# Side-chain changes in an antibody Fv against a Streptomyces XRE family regulator

The target was an XRE family transcriptional regulator from Streptomyces.

Target sequence: MAKARRTRPVAAEVRDEYAATRLRHELGFAVRTRRIELGLSQEEVGRRAHMTQSAVARFEAGGTVPSLPVLDRLAGALQLDLRVEMTPHAAGA

Starting Fv, numbered sequentially along each chain: VH: QVQLVQSGAEVKKPGASVKVSCKAFGYTFTSDNIHWVRQAPGQGLEWVGWIVPKLGKTNYAQKFQGRVTMTRDTSISTAYMELSRLRSDDTAVYYCARLDTKLLISDIWGQGTMVTVSS VL: DIQMTQSPSSVSASVGDRVTIACRASESIAGFLNWYQQRPGKAPQLLIYAASRLQSGVPSRFSGSGSGTDFTLTINSLQPEDFATYYCQQQLTSPYTFGGGTKLEIK

Here is the predicted structure of the unmutated complex.
């Protein structure tokens, strides 16, 4: 369902798709950056997170929608703590 | 000025080993990674592997597994690549390059080290 | 390993020409493609990263495009200093393989 309450439904759906796409790419880039920082191959991360190498590569490229269990396994493999926050939109924005 | 300076040219016989050095200047050596790339005369570029200087962790292309060893000495900001059991087809210029870990780009390259393997 | 196929292997062109170089990956690499310029006897220099982003200091006559498996480097209004060899490289999955190179020669 569209999130933009004051725009036409089509525009809201487009914004929702952009937001979801951006989040996938941001998460993928974060995982990739951390993996490289730790000197790990995608295959090694896959072993630690119980994923194939190709699944890790696809996630890093922003090509999958992560579930919380998948994110948690990836965080553990990368020596990260997973924290999920939802913040209100700025008032009057 | 950020730069990578490599050791000088080497001439080796088949079966020997060679160790090329790559000294970093102008940035915090342990903040970024080092890739090694080689180029045979008249040929294209071939990725050899990487090292993470902070941790000493390495990743090698399978072609070089068992023959290449990458190390570093963080006290002198220097990375090393050693290639053993040299063959004539290992004759190449060997480059080191910095992988900037924030942008994931190879923005700074050493000048290259020519290694010649001949009987 | 991901194979990178570059074409053409060489091209002769004149100053002022527009040149296009192609690079194809054997499987999707999304946008994780770099382009390098290498002059004879010199180390490669980064031109383009993330398929289309210009490295700092690179003239705007260079541009990159593509995603997935098919990528293009374009040089508009070729200059004398652009005569060099150009390489693409995928950086999604190690080994970070290069294309075979495209030698650009002055006509």
């Amino acid at each position: 369902m569209a999130k933009a309450r004051r725009t036409r439904p089509v525009a809201a759906e487009v914004r929702d798709e952009y937001a979801a796409t951006r989040l996938r790419h941001e998460l993928g880039f974060a995982v990739r950056t951390r993996r490289i920082e730790l000197g790990l191959s995608q295959e090694e991360v896959g072993r630690r997170a119980h994923m194939t190498q190709s699944a890790v590569a696809r996630f890093e490229a922003g090509g999958t929608v992560p579930s919380l269990p998948v994110l948690d396994r990836l965080a553990g493999a990368l020596q990260l703590d997973l924290r999920v926050e939802m913040t209100p939109h700025a008032a009057g924005a | 000025q950020v730069q990578l300076v490599q050791s000088g040219a080497e001439v080796k016989k088949p079966g020997a080993s060679v160790k090329v050095s790559c000294k970093a200047f102008g940035y915090t050596f342990t903040s970024d990674n080092i890739h090694w790339v080689r180029q045979a005369p008249g040929q294209g570029l071939e990725w050899v592997g990487w090292i993470v200087p902070k941790l000493g962790k390495t990743n090698y292309a399978q072609k070089f597994q068992g023959r290449v060893t990458m190390t570093r000495d963080t006290s002198i900001s220097t990375a090393y690549m050693e290639l053993s059991r040299l063959r004539s087809d290992d004759t190449a210029v060997y480059y080191c390059a910095r992988l900037d870990t924030k942008l994931l780009i190879s923005d700074i390259w050493g000048q290259g080290t020519m290694v010649t393997v001949s009987s | 390993d991901i194979q990178m196929t570059q074409s053409p292997s060489s091209v002769s062109a004149s100053v002022g020409d527009r040149v296009t170089i192609a690079c194809r990956a054997s499987e999707s690499i999304a946008g994780f493609l770099n382009w390098y310029q290498q002059r004879p006897g010199k180390a490669p220099q980064l031109l383009i990263y993330a398929a289309s982003r210009l490295q700092s200091g690179v003239p705007s006559r260079f541009s990159g495009s593509g995603s997935g498996t098919d990528f293009t480097l374009t040089i508009n209004s070729l200059q004398p200093e652009d005569f060099a060899t150009y390489y693409c490289q995928q950086q999604l999955t190690s080994p970070y393989t290069f294309g075979g190179g495209t030698k650009l020669e002055i006509k």

All structures and binding effects described here were predicted by computation, not measured.

## Heavy Thr58→Val

Heavy Thr58→Val, in CDR-H2, was predicted to leave the stability of the complex about the same, so the starting design remained the reference. Neither side chain made a steady contact with the target. Elsewhere, light Leu92 gained packing against target Ala57, while heavy Val52 lost its packing against target Gly39.

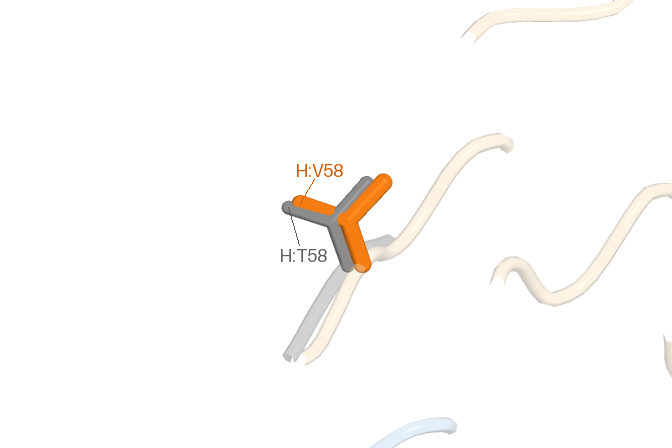
Heavy Thr58→Val, with the old side chain gray and the new one orange; target residues, blue in close-ups, are too distant to appear here. Only one of the repeated predictions is pictured each time, with dashes for its possible hydrogen bonds; the text goes by what most predictions agree on, which may be fewer bonds.

## Light Thr93→Asp

Light Thr93→Asp, in CDR-L3, was predicted to stabilize the complex and became the reference. Threonine had packed against and hydrogen-bonded to target Gln42. Aspartate lay against target Ser41 and Gln42, bonded to the Gln42 backbone and formed a salt bridge with target Arg35. The backbone of light Leu92 also switched a hydrogen bond from Gln42 to Arg35. Pairing a carboxylate with this positively charged helix residue probably supplied much of the gain.

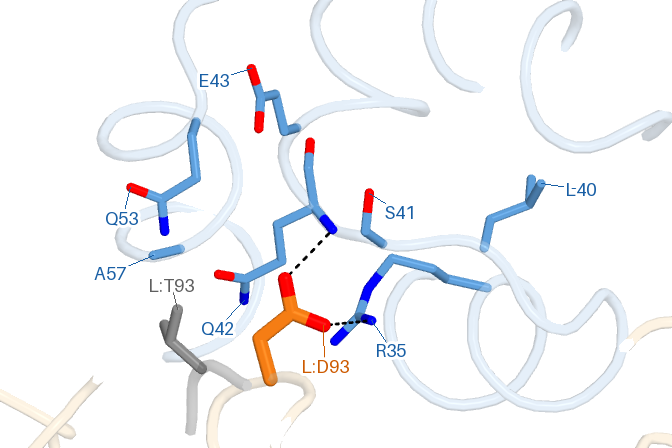
Light Thr93→Asp among target residues including Arg35, Ser41 and Gln42.

## Light Leu92→Tyr

A large destabilization was predicted for light Leu92→Tyr, which was not kept. Leucine had rested against target Gln42 while its backbone hydrogen-bonded to target Arg32 and Arg35. The mutant could not be placed reliably on the target, so the idea that the aromatic ring crowded this part of CDR-L3 remained conjecture.

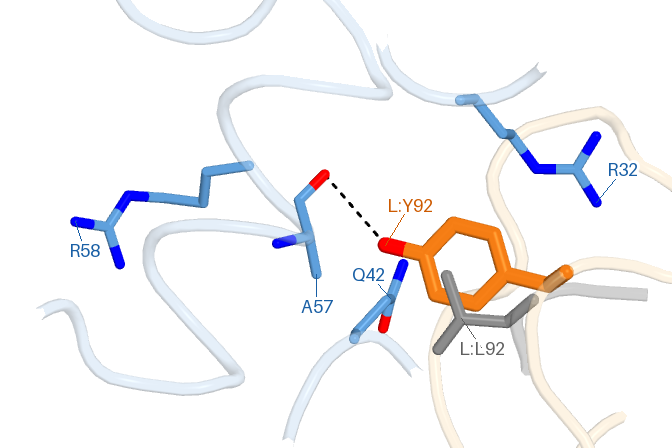
Light Leu92→Tyr with target Arg32, Gln42, Ala57 and Arg58.

## Heavy Lys57→His

The CDR-H2 change heavy Lys57→His was predicted to destabilize the complex, and lysine was retained. Lysine had packed against Gly39 in a target loop, whereas histidine only grazed target Leu38. The shorter, stiffer side chain may have been unable to reach along that loop.

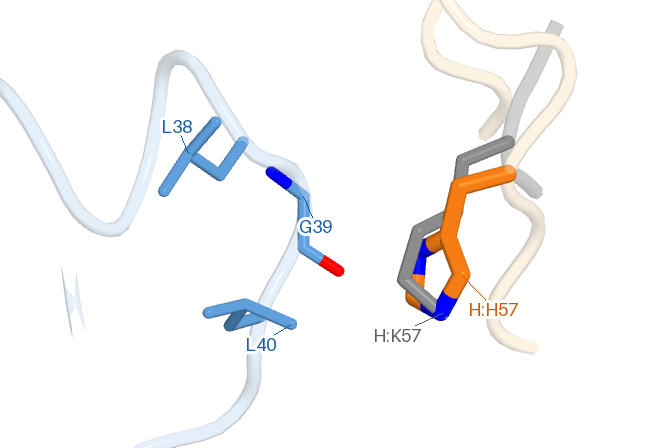
Heavy Lys57→His beside target Leu38, Gly39 and Leu40.

## Heavy Thr101→Val

Predicted stability hardly moved with heavy Thr101→Val in CDR-H3, and the reference stood. Threonine had lightly touched target Thr33, Ile36 and Glu37. Valine, similar in size but nonpolar, packed against Glu37, while heavy Leu104 lost its packing with Thr33. These small shifts may have offset each other.

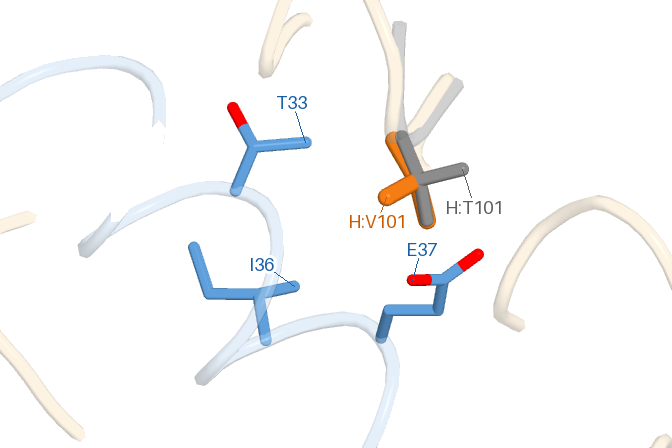
Heavy Thr101→Val with target Thr33, Ile36 and Glu37.

## Light Gln91→Asp

The light Gln91→Asp mutant was predicted to form a more stable complex and replaced the reference. This CDR-L3 position kept its backbone hydrogen bond to target Arg32 and added a salt bridge to the same residue. Light Leu92 also regained its backbone bond to target Gln42. The likely benefit was a complementary charge added without sacrificing the existing hydrogen bond.

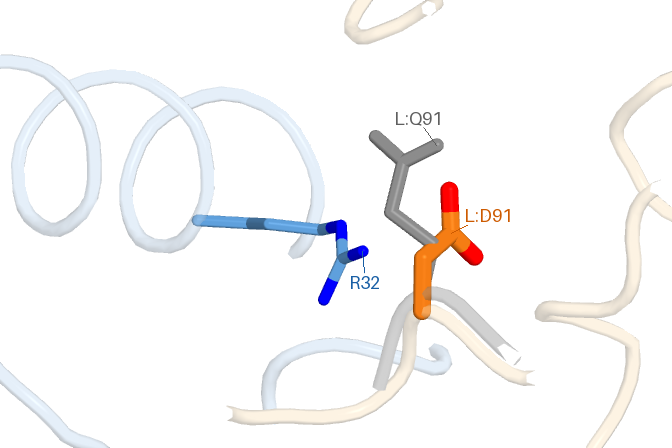
Light Gln91→Asp next to target Arg32.

## Light Leu92→His

Light Leu92→His destabilized the modelled complex and was set aside. Leucine had made backbone hydrogen bonds to target Arg32, Arg35 and Gln42 and packed against target Gln42 and Ala57. Histidine preserved most of these but lost the Arg35 bond and the Gln42 packing. Together with the tyrosine mutant, this suggested that a branched aliphatic side chain seated the loop better than a flat ring.

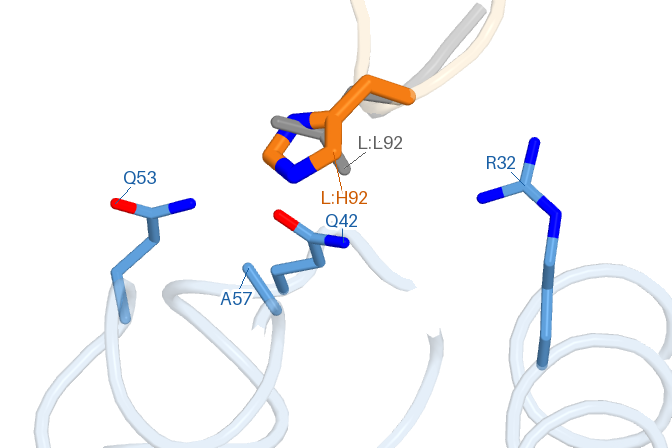
Light Leu92→His with target Arg32, Gln42, Gln53 and Ala57.

## Light Ser94→Val

Light Ser94→Val, also in CDR-L3, was predicted to stabilize the complex and joined both aspartates in the reference. Serine had only brushed target Ser41, whereas valine packed against it. In addition, heavy Lys57 gained a hydrogen bond to the backbone of target Gly39, and heavy Leu99 packed against target Ile36. Valine's extra bulk plausibly improved the fit to the target loop, although the heavy-chain contacts may have contributed.

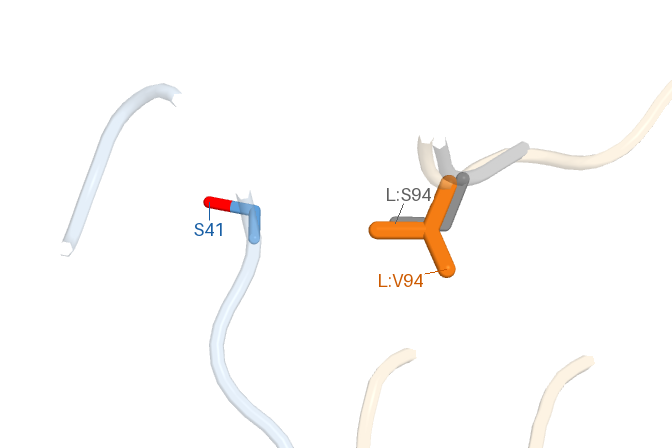
Light Ser94→Val beside target Ser41.

## Heavy Leu99→Trp

In CDR-H3, heavy Leu99→Trp was predicted to destabilize the complex severely and was discarded. Leucine had packed against target Ile36, but tryptophan, despite its size, scarcely touched it. Heavy Thr101 lost packing with target Glu37, and light Leu92 lost its backbone bond to target Arg35. The indole probably did not fit the space leucine occupied, disturbing contacts on both chains.

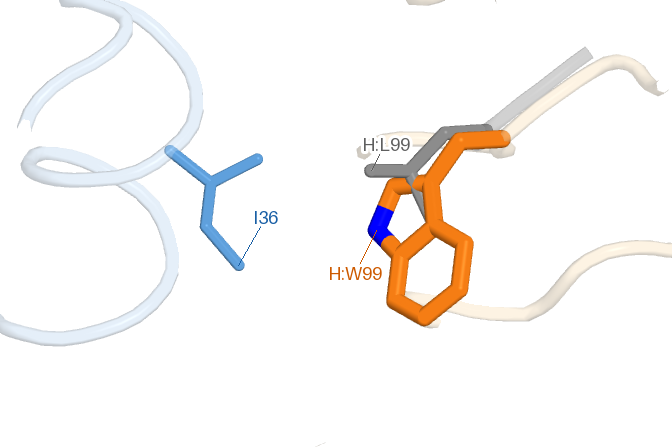
Heavy Leu99→Trp with target Ile36.

## Heavy Asn33→Ser

The prediction for heavy Asn33→Ser, in CDR-H1, was a destabilized complex, so asparagine stayed. Its hydrogen bond to the backbone of target Ile36 gave way to a marginal contact in the mutant, and heavy Thr101 no longer packed against target Glu37. Serine can also donate a hydrogen bond but was presumably too short to do so here.

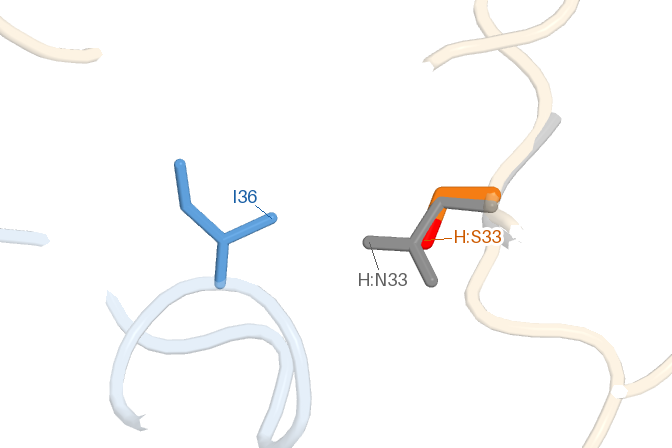
Heavy Asn33→Ser near target Ile36.

## Heavy Leu103→Phe

Heavy Leu103→Phe had no appreciable effect on predicted stability and was not carried forward. Both side chains at this CDR-H3 position only skimmed target Phe29, so offering an aromatic partner produced no closer packing.

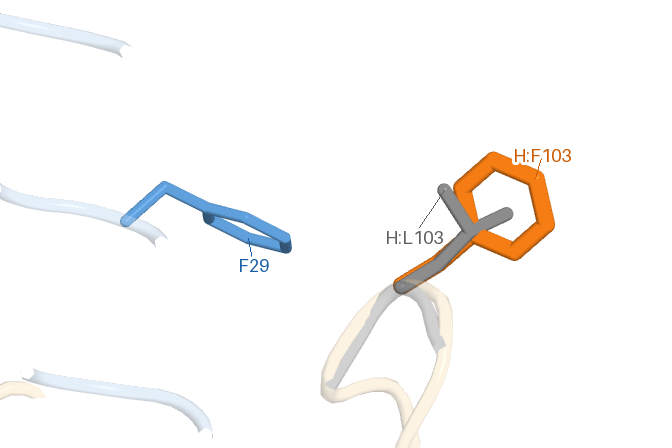
Heavy Leu103→Phe with target Phe29.

## Heavy Val52→Asn

Heavy Val52→Asn, in CDR-H2, was predicted to destabilize the complex, leaving the reference unchanged. Valine had sat loosely against target residues Ile36 to Gly39. Asparagine packed against Gly39 and hydrogen-bonded to the backbone of target Glu37. However, heavy Trp50 lost its packing with Ile36, heavy Lys57 its bond to Gly39, and light Leu92 its bond to target Arg35. The local gains apparently did not repay these losses.

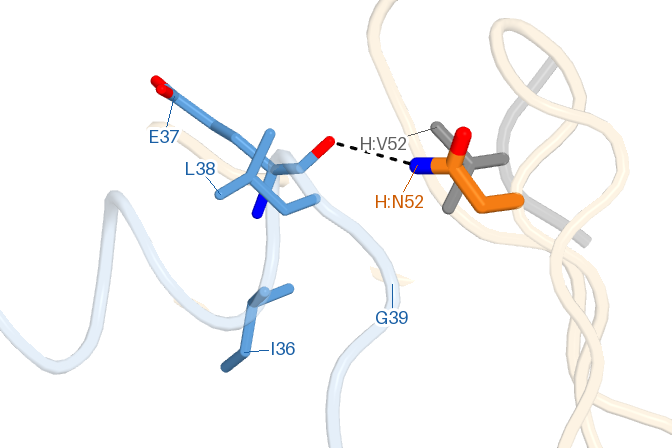
Heavy Val52→Asn with target Ile36, Glu37, Leu38 and Gly39.

## Heavy Leu103→Arg

With heavy Leu103→Arg, the complex was predicted to be about as stable as the reference, which was retained. Leucine's faint contact with target Phe29 disappeared, and arginine found no steady partner. Tolerance of both a ring and a charge suggested that this position contributed little.

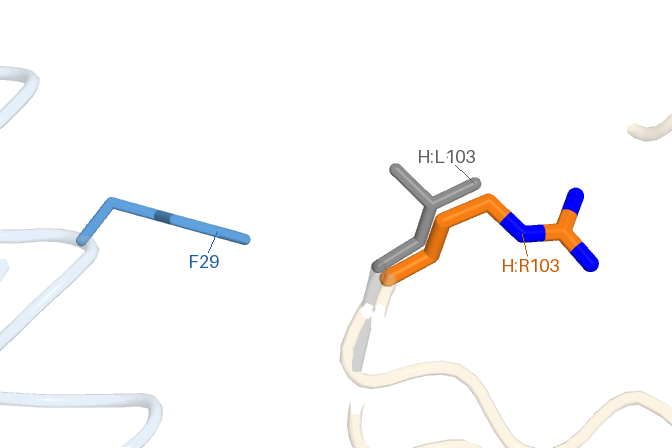
Heavy Leu103→Arg with target Phe29.

## Light Asp91→Tyr

Light Asp91→Tyr greatly destabilized the modelled complex and was rejected. The backbone hydrogen bond to target Arg32 survived, but the salt bridge did not. Also lost were the packing of heavy Leu99 on target Ile36, that of heavy Thr101 on target Glu37, and the bond from light Leu92 to target Arg35. These wider losses suggested that the ring's bulk compounded the removal of charge.

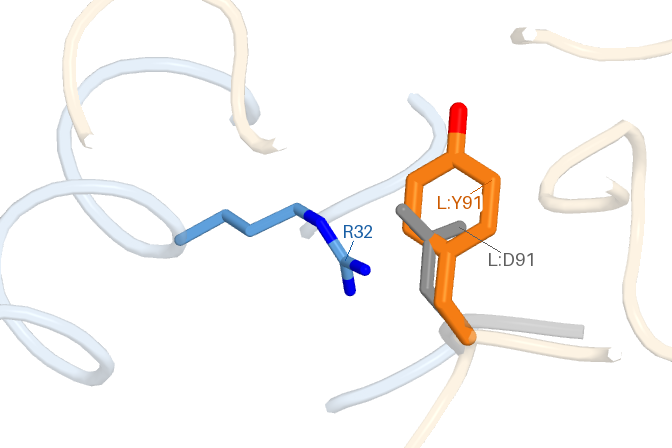
Light Asp91→Tyr next to target Arg32.

## Heavy Asn33→Pro

Heavy Asn33→Pro was predicted to be roughly neutral and was not adopted. Proline replaced the hydrogen bond to the target Ile36 backbone with packing against that residue, while light Leu92 lost its bond to target Arg35. Packing could apparently substitute for the hydrogen bond here, whereas serine had provided neither.

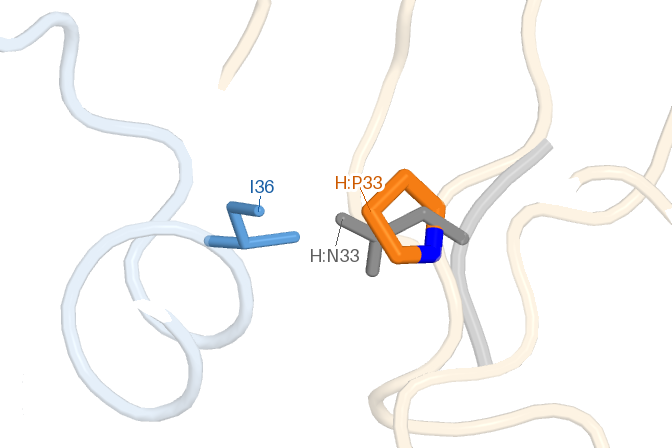
Heavy Asn33→Pro near target Ile36.

## Light Gln91→Asp/Thr93→Asp/Ser94→Val

The best design overall carried light Gln91→Asp/Thr93→Asp/Ser94→Val with an unchanged heavy chain. Together these changes were predicted to stabilize the complex greatly relative to the start, although confidence in the modelled interface was only moderate.

Final sequence: VH: QVQLVQSGAEVKKPGASVKVSCKAFGYTFTSDNIHWVRQAPGQGLEWVGWIVPKLGKTNYAQKFQGRVTMTRDTSISTAYMELSRLRSDDTAVYYCARLDTKLLISDIWGQGTMVTVSS VL: DIQMTQSPSSVSASVGDRVTIACRASESIAGFLNWYQQRPGKAPQLLIYAASRLQSGVPSRFSGSGSGTDFTLTINSLQPEDFATYYCQQDLDVPYTFGGGTKLEIK

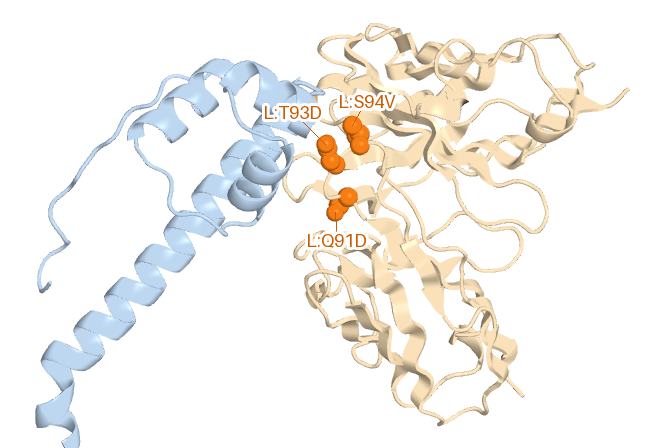
The whole final complex, with the target pale blue, the binder pale orange and the side chains of light Gln91→Asp/Thr93→Asp/Ser94→Val as orange spheres.

## What the predictions favored

The predictions favored a CDR-L3 that met the target's arginines with negative charge: aspartate at light 91 for Arg32 and at light 93 for Arg35. Leucine was preferred at light 92, where the backbone bonded to both arginines and target Gln42, and valine at light 94, against target Ser41. Light Phe32, never varied, packed against target Arg32 and Ala61.

On the heavy chain, Trp50, Leu99 and Leu104 made nonpolar contacts with target Ile36 and Leu55 with target Leu38, though of these only Leu99 was varied. Heavy 33 appeared to need either a hydrogen bond or packing with Ile36. Lysine was favored at heavy 57, where it reached target Gly39 and, in the final model, formed a salt bridge with target Glu44. Heavy 58, 101 and 103 were indifferent to the changes tried.

The predictions disfavored aromatic rings at light 91, light 92 and heavy 99, as well as histidine at heavy 57, serine at heavy 33 and asparagine at heavy 52. Added bulk or a new hydrogen bond was generally a poor trade when neighboring contacts were lost with it.